User: The target is a CSD domain-containing protein from Limosilactobacillus.

Target sequence: MNKMIGTVKNYDAAKGWGFITIKDEGDVFVHSRGIEKSSRRFMRPGAKVQLVVIPGARSKQAAHVRVIQ

Starting nanobody sequence: QVQLVESGGGLVQPGGSLRLSCAASGFTFSKFLLTWVRQAPGKGPEWIADIWPDGESYRDDSTKGRFTISRDNAKNTLYLQMTSLKPEDTALYYCTAAQFDWSRARPLKDYRGPGTQVTVSS

Model: All structures and changes in binding discussed here are computed predictions, not measurements.

User: What does A to P at position 105 of the binder do?

Model: It is predicted to impair binding severely. In CDR3, A105 rests against the target's F19 and D27, but the proline candidate has no reliable pose. Proline restricts the backbone, which may not suit the loop in its present sequence.

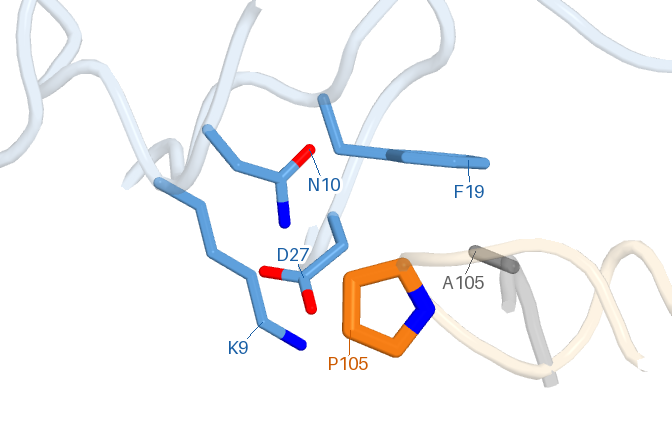
A to P at position 105, overlaid on the parent's pose, with the old side chain gray, the new one orange and target K9, N10, F19 and D27 blue. In every panel, a dashed line is a polar contact in that particular model; the text counts only contacts that most of the models share.

User: And W to F at position 52?

Model: This is expected to be a much weaker binder. W52 in CDR2 lies against target F29, and with phenylalanine the binder's placement becomes uncertain. The smaller ring may cover too little of that surface.

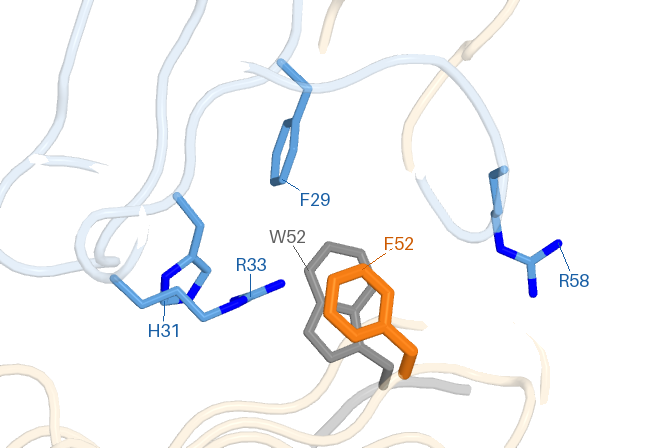
W to F at position 52, near target F29, H31, R33 and R58.

User: What about F to Y at position 100 with A to D at position 105?

Model: The pair is expected to hurt badly. In the parent's CDR3, F100 meets target W17 and F29, and A105 meets target F19 and D27. No dependable pose emerges. Burying a hydroxyl or placing an acid beside D27 could be costly, but the effects cannot be separated.

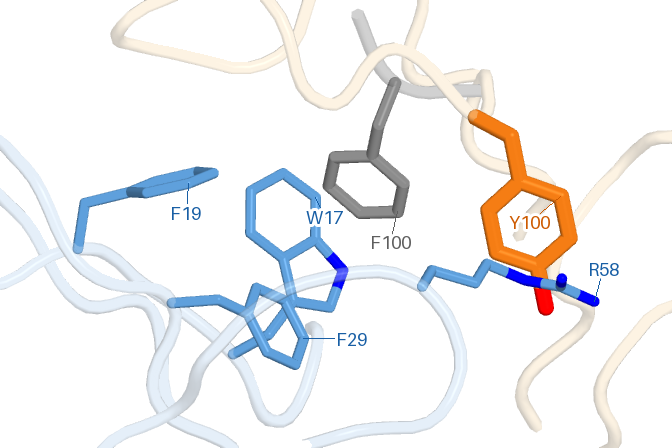
F to Y at position 100, overlaid on the parent's pose, with target W17, F19, F29 and R58.

User: How does W to F at position 102 fare?

Model: It is a poorer predicted binder. W102 in CDR3 spans target F29, R58 and S59. A single ring may bridge them less well, though this candidate's pose is too uncertain to tell.

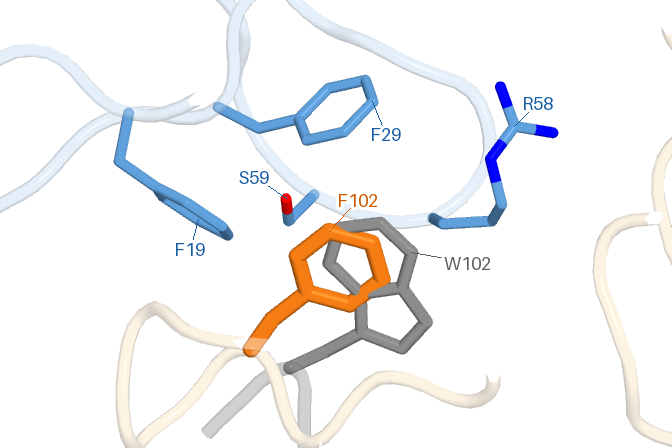
W to F at position 102, with target F19, F29, R58 and S59.

User: And S to R at position 103 with D to E at position 110?

Model: These CDR3 edits are predicted to improve binding, and the candidate becomes the parent. Position 103 makes no consistent target contact before or after. E110 keeps the salt bridge to target K15 and trades packing against that lysine for packing against target W17. Glutamate's extra reach may help, but neither edit is tested alone.

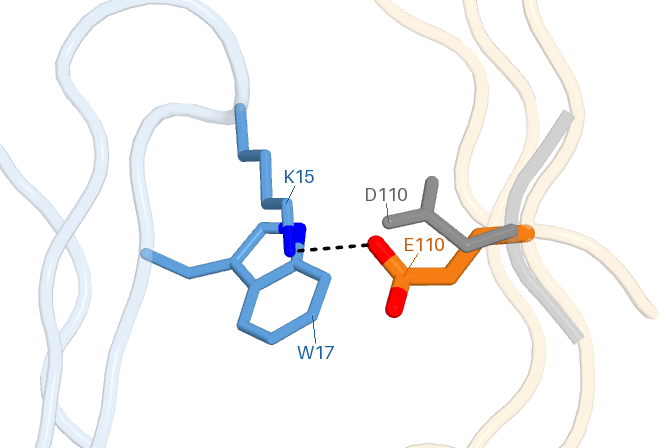
D to E at position 110, with target K15 and W17.

User: What does E to W at position 110 do?

Model: The candidate is far less likely to bind, by the model. Tryptophan touches target K15 and W17 but gives up the salt bridge, while contacts shift around the binder's framework residues P45 and W47. Charge seems more valuable here than bulk.

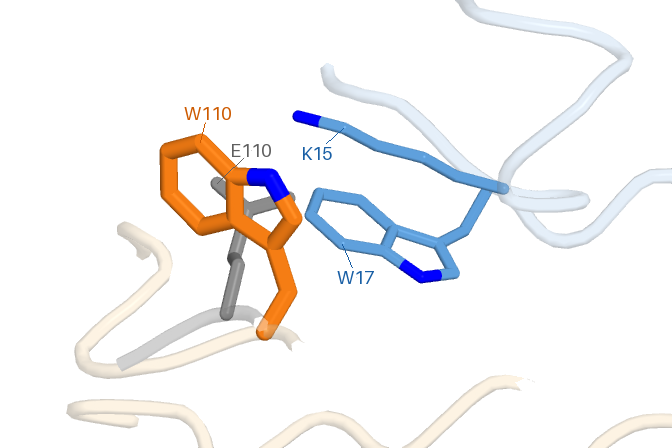
E to W at position 110, with target K15 and W17.

User: How about L to Y at position 33?

Model: It is expected to hurt greatly. The binder's L33, in CDR1, only grazes target W17. Tyrosine packs against W17 and hydrogen-bonds to target H31, while binder D50 gains a salt bridge to target R33. These added contacts do not explain the loss.

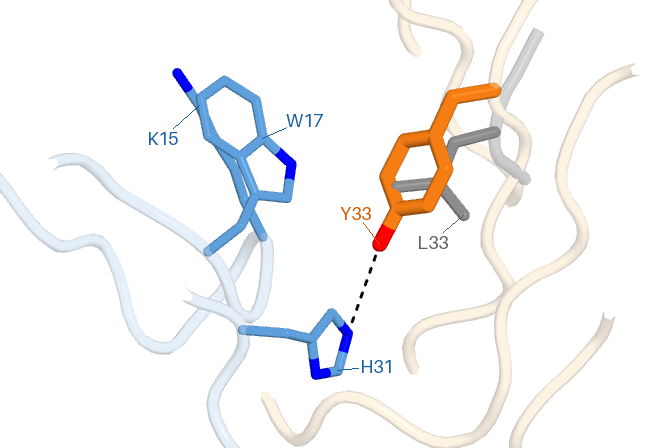
L to Y at position 33, with target K15, W17 and H31.

User: And W to T at position 102?

Model: This is a much poorer predicted binder, with no trustworthy pose. Small, polar threonine probably cannot replace the broad ring that lies across target F29, R58 and S59.

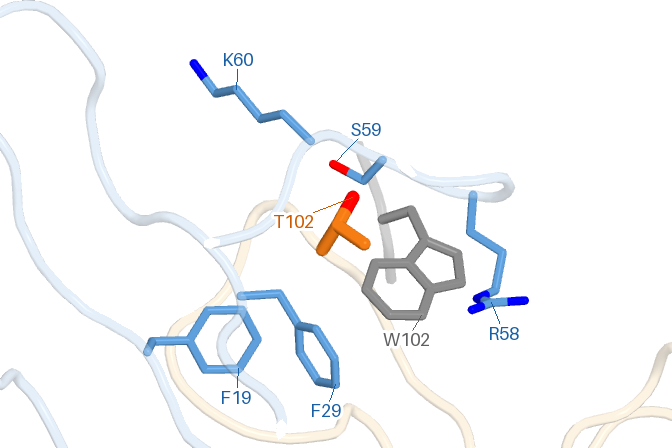
W to T at position 102, overlaid on the parent's pose, with target F19, F29, R58, S59 and K60.

User: What happens with R to E at position 106?

Model: It is predicted to impair binding sharply. R106 in CDR3 merely brushes target F19, yet the candidate cannot be placed reliably. So light a contact explains little; reversing the charge might disturb the loop or its electrostatic fit to the target.

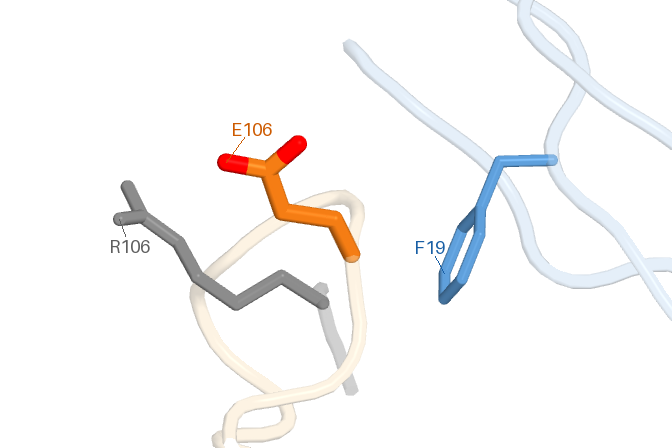
R to E at position 106, with target F19.

User: What if R to E at position 106 comes with E to D at position 110?

Model: That is also expected to be a far weaker binder than the parent. The pose is uncertain, so the contacts of position 110 with target K15 and W17 cannot be followed. Restoring aspartate does not rescue the charge reversal.

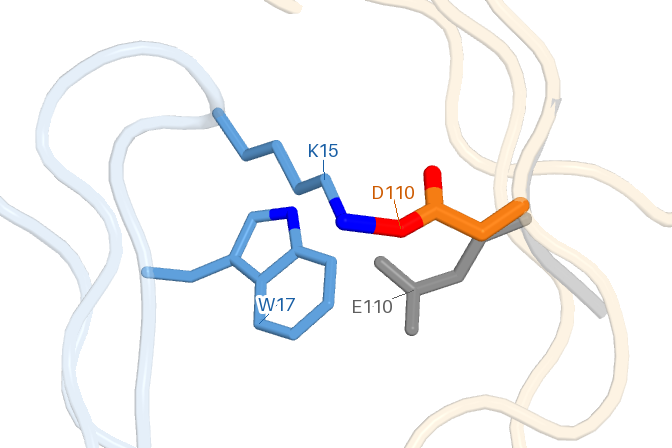
E to D at position 110, with target K15 and W17.

User: And P to V at position 107?

Model: It is expected to help, and V107 is carried forward. In CDR3, proline touches target W17 and F19, whereas valine keeps only W17. Binder W47 and D50 also lose packing against target G16 and H31, respectively. The contacts do not account for the gain; perhaps valine frees the backbone while staying hydrophobic.

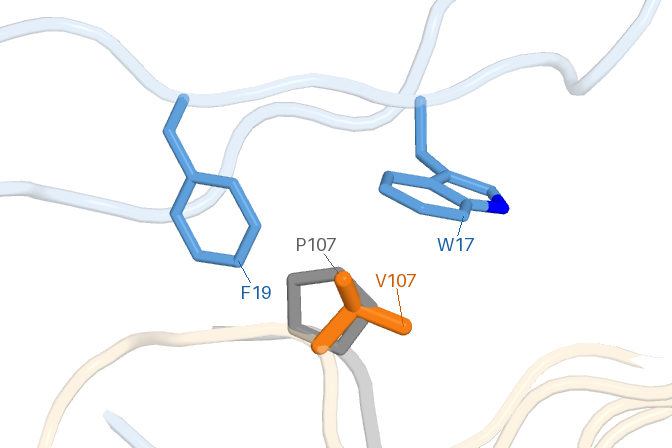
P to V at position 107, with target W17 and F19.

User: What about E to R at position 56 with Y to W at position 58?

Model: This CDR2 pair gives a much poorer predicted binder. Position 56 shifts its faint contact from target R58 to A57. The binder's Y58 lies against target H31 and R33, while tryptophan retains only R33. Repulsion from target R58 or excess bulk could be responsible.

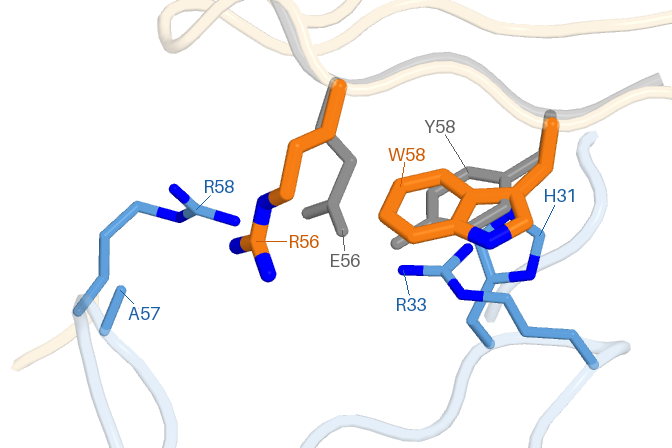
Y to W at position 58 and E to R at position 56, with target H31, R33, A57 and R58.

User: How does W to F at position 102 fare on this parent?

Model: It is again expected to be a weaker binder. Here phenylalanine reaches the same target residues as tryptophan, F29, R58 and S59, which suggests that the area covered matters.

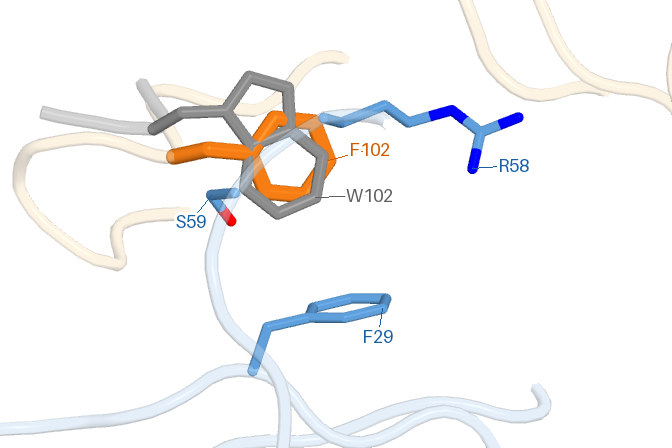
W to F at position 102, with target F29, R58 and S59.

User: And L to A at position 33?

Model: It is predicted to impair binding. Alanine loses the light touch on target W17, although binder W47 and D50 regain packing against target G16 and H31. Leucine may help support the neighboring binding loops.

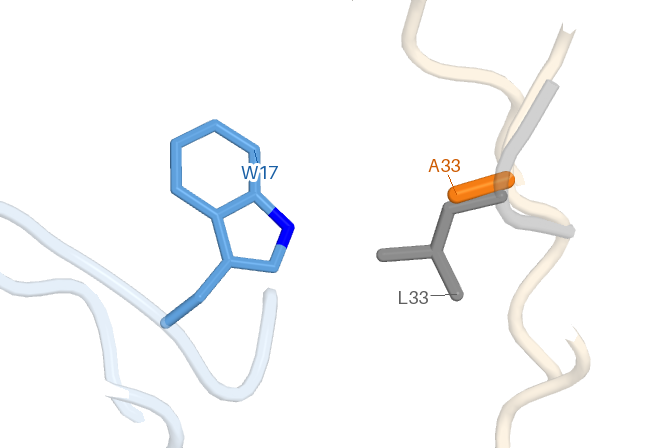
L to A at position 33, with target W17.

User: What about A to V at position 98 with A to P at position 105?

Model: Predicted binding is essentially unchanged, so the parent stays. In CDR3, V98 packs against target W17, which alanine only skims in this parent, but binder E110 loses its contact with that ring. P105 keeps alanine's contacts with target F19 and D27. Proline is thus tolerated in this setting, possibly because of V98 or the edits already inherited.

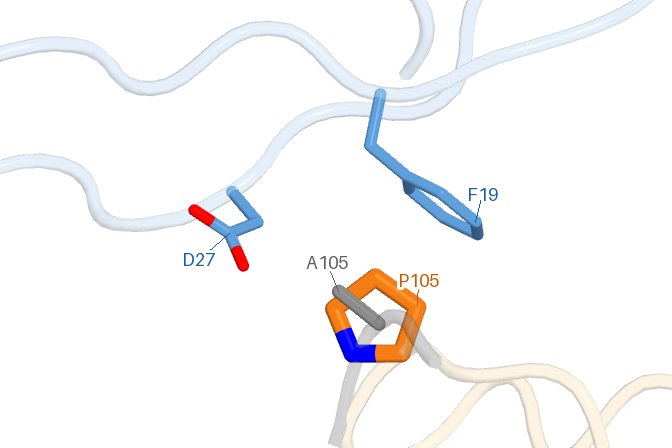
A to P at position 105, with target F19 and D27.

User: What does Y to N at position 58 do?

Model: This is a better predicted binder and becomes the parent. Asparagine keeps the contacts with target H31 and R33. Binder E56 gains a salt bridge to target R58, and binder W47 and D50 pack against target G16 and H31 again. A smaller polar residue may let CDR2 settle more closely.

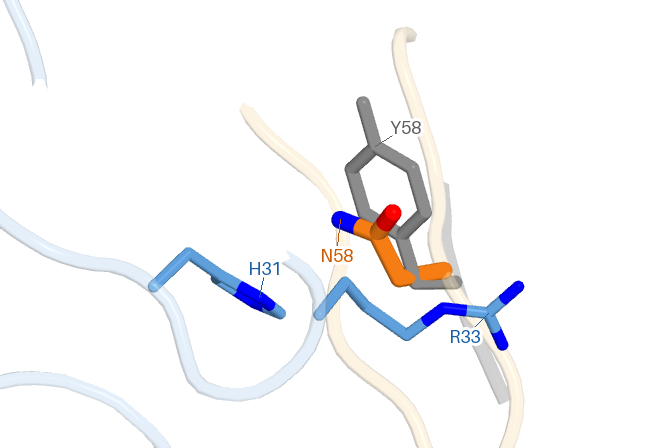
Y to N at position 58, with target H31 and R33.

User: And W to R at position 52 with W to Y at position 102?

Model: The candidate is much less likely to bind, by the model. W52 sits against target F29 and R58, whereas arginine only grazes target A57. Binder D54 and E56 lose their salt bridges to R58, and binder R59 loses its backbone hydrogen bond to target R33. Y102 keeps tryptophan's partners, which points toward position 52, though neither edit is isolated.

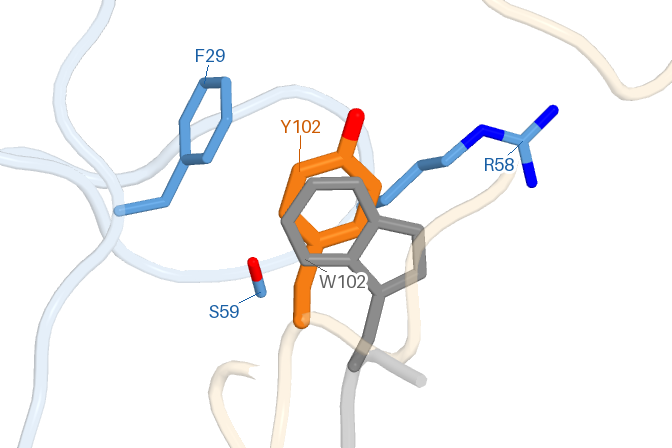
W to Y at position 102, with target F29, R58 and S59.

User: How about L to N at position 33?

Model: It is expected to hurt considerably. The faint contact with target W17 disappears, and binder D50 stops packing against target H31. Since tyrosine and alanine also fall short, a medium-sized hydrophobic residue appears to fit best.

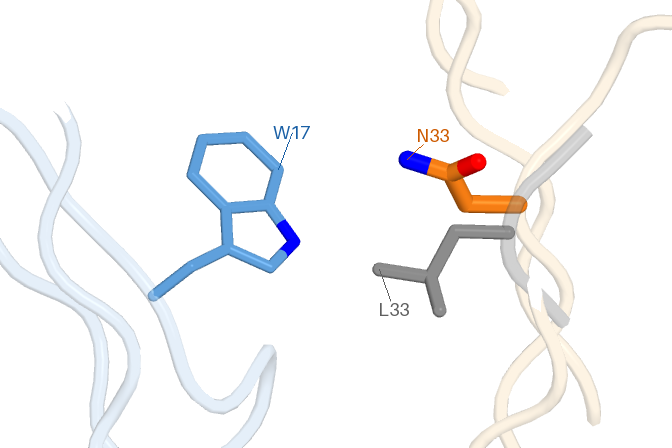
L to N at position 33, with target W17.

User: And D to P at position 54 with E to D at position 56?

Model: They are predicted to impair binding greatly. Both CDR2 salt bridges to target R58 vanish: proline has no charge, and aspartate may be too short at position 56. Binder R59 and D61 also lose their bonds to target R33. Each edit's share is unknown.

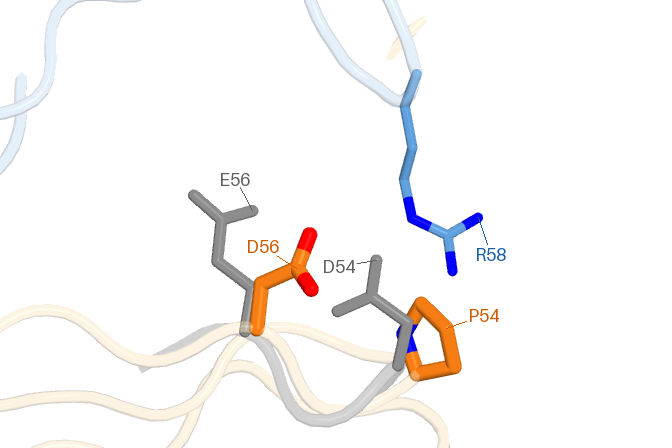
D to P at position 54 and E to D at position 56, with target R58.

User: Which design comes out best, and what does this target want?

Model: The best carries S to R at position 103, D to E at position 110, P to V at position 107 and Y to N at position 58. It is expected to be a far stronger binder than the start, and its interface is predicted with confidence.

Final sequence: QVQLVESGGGLVQPGGSLRLSCAASGFTFSKFLLTWVRQAPGKGPEWIADIWPDGESNRDDSTKGRFTISRDNAKNTLYLQMTSLKPEDTALYYCTAAQFDWRRARVLKEYRGPGTQVTVSS

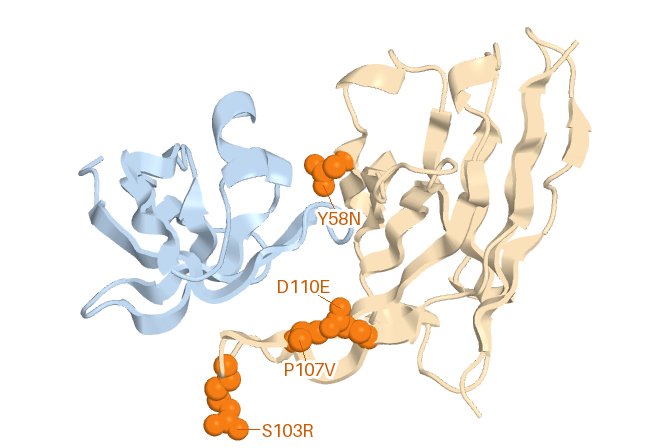
The final complex, with the target pale blue, the binder pale orange and side chains that differ from the start as orange spheres.

The predictions favor hydrophobic cover for the target's aromatic W17, F19 and F29. Binder F100 touches all three, while the large rings of W52 and W102 each meet target F29 and R58. Smaller binder residues complete the cover, with A98 and V107 on W17 and A105 on F19 and D27.

Around that patch, they favor acids facing the target's basic residues: binder E110 with K15, D54 and E56 with R58, and D61 with R33. Target H31 suits compact polar partners, the binder's D50 and N58. The framework contributes too, with V37, P45 and W47 against target A14.

They disfavor shrinking binder W52 or W102, replacing L33, reversing the charge of R106 or giving up the salt bridges, while proline at position 105 depends on the surrounding sequence. Extra contacts alone do not make a better predicted binder, and residues that hardly touch the target can still be worth keeping.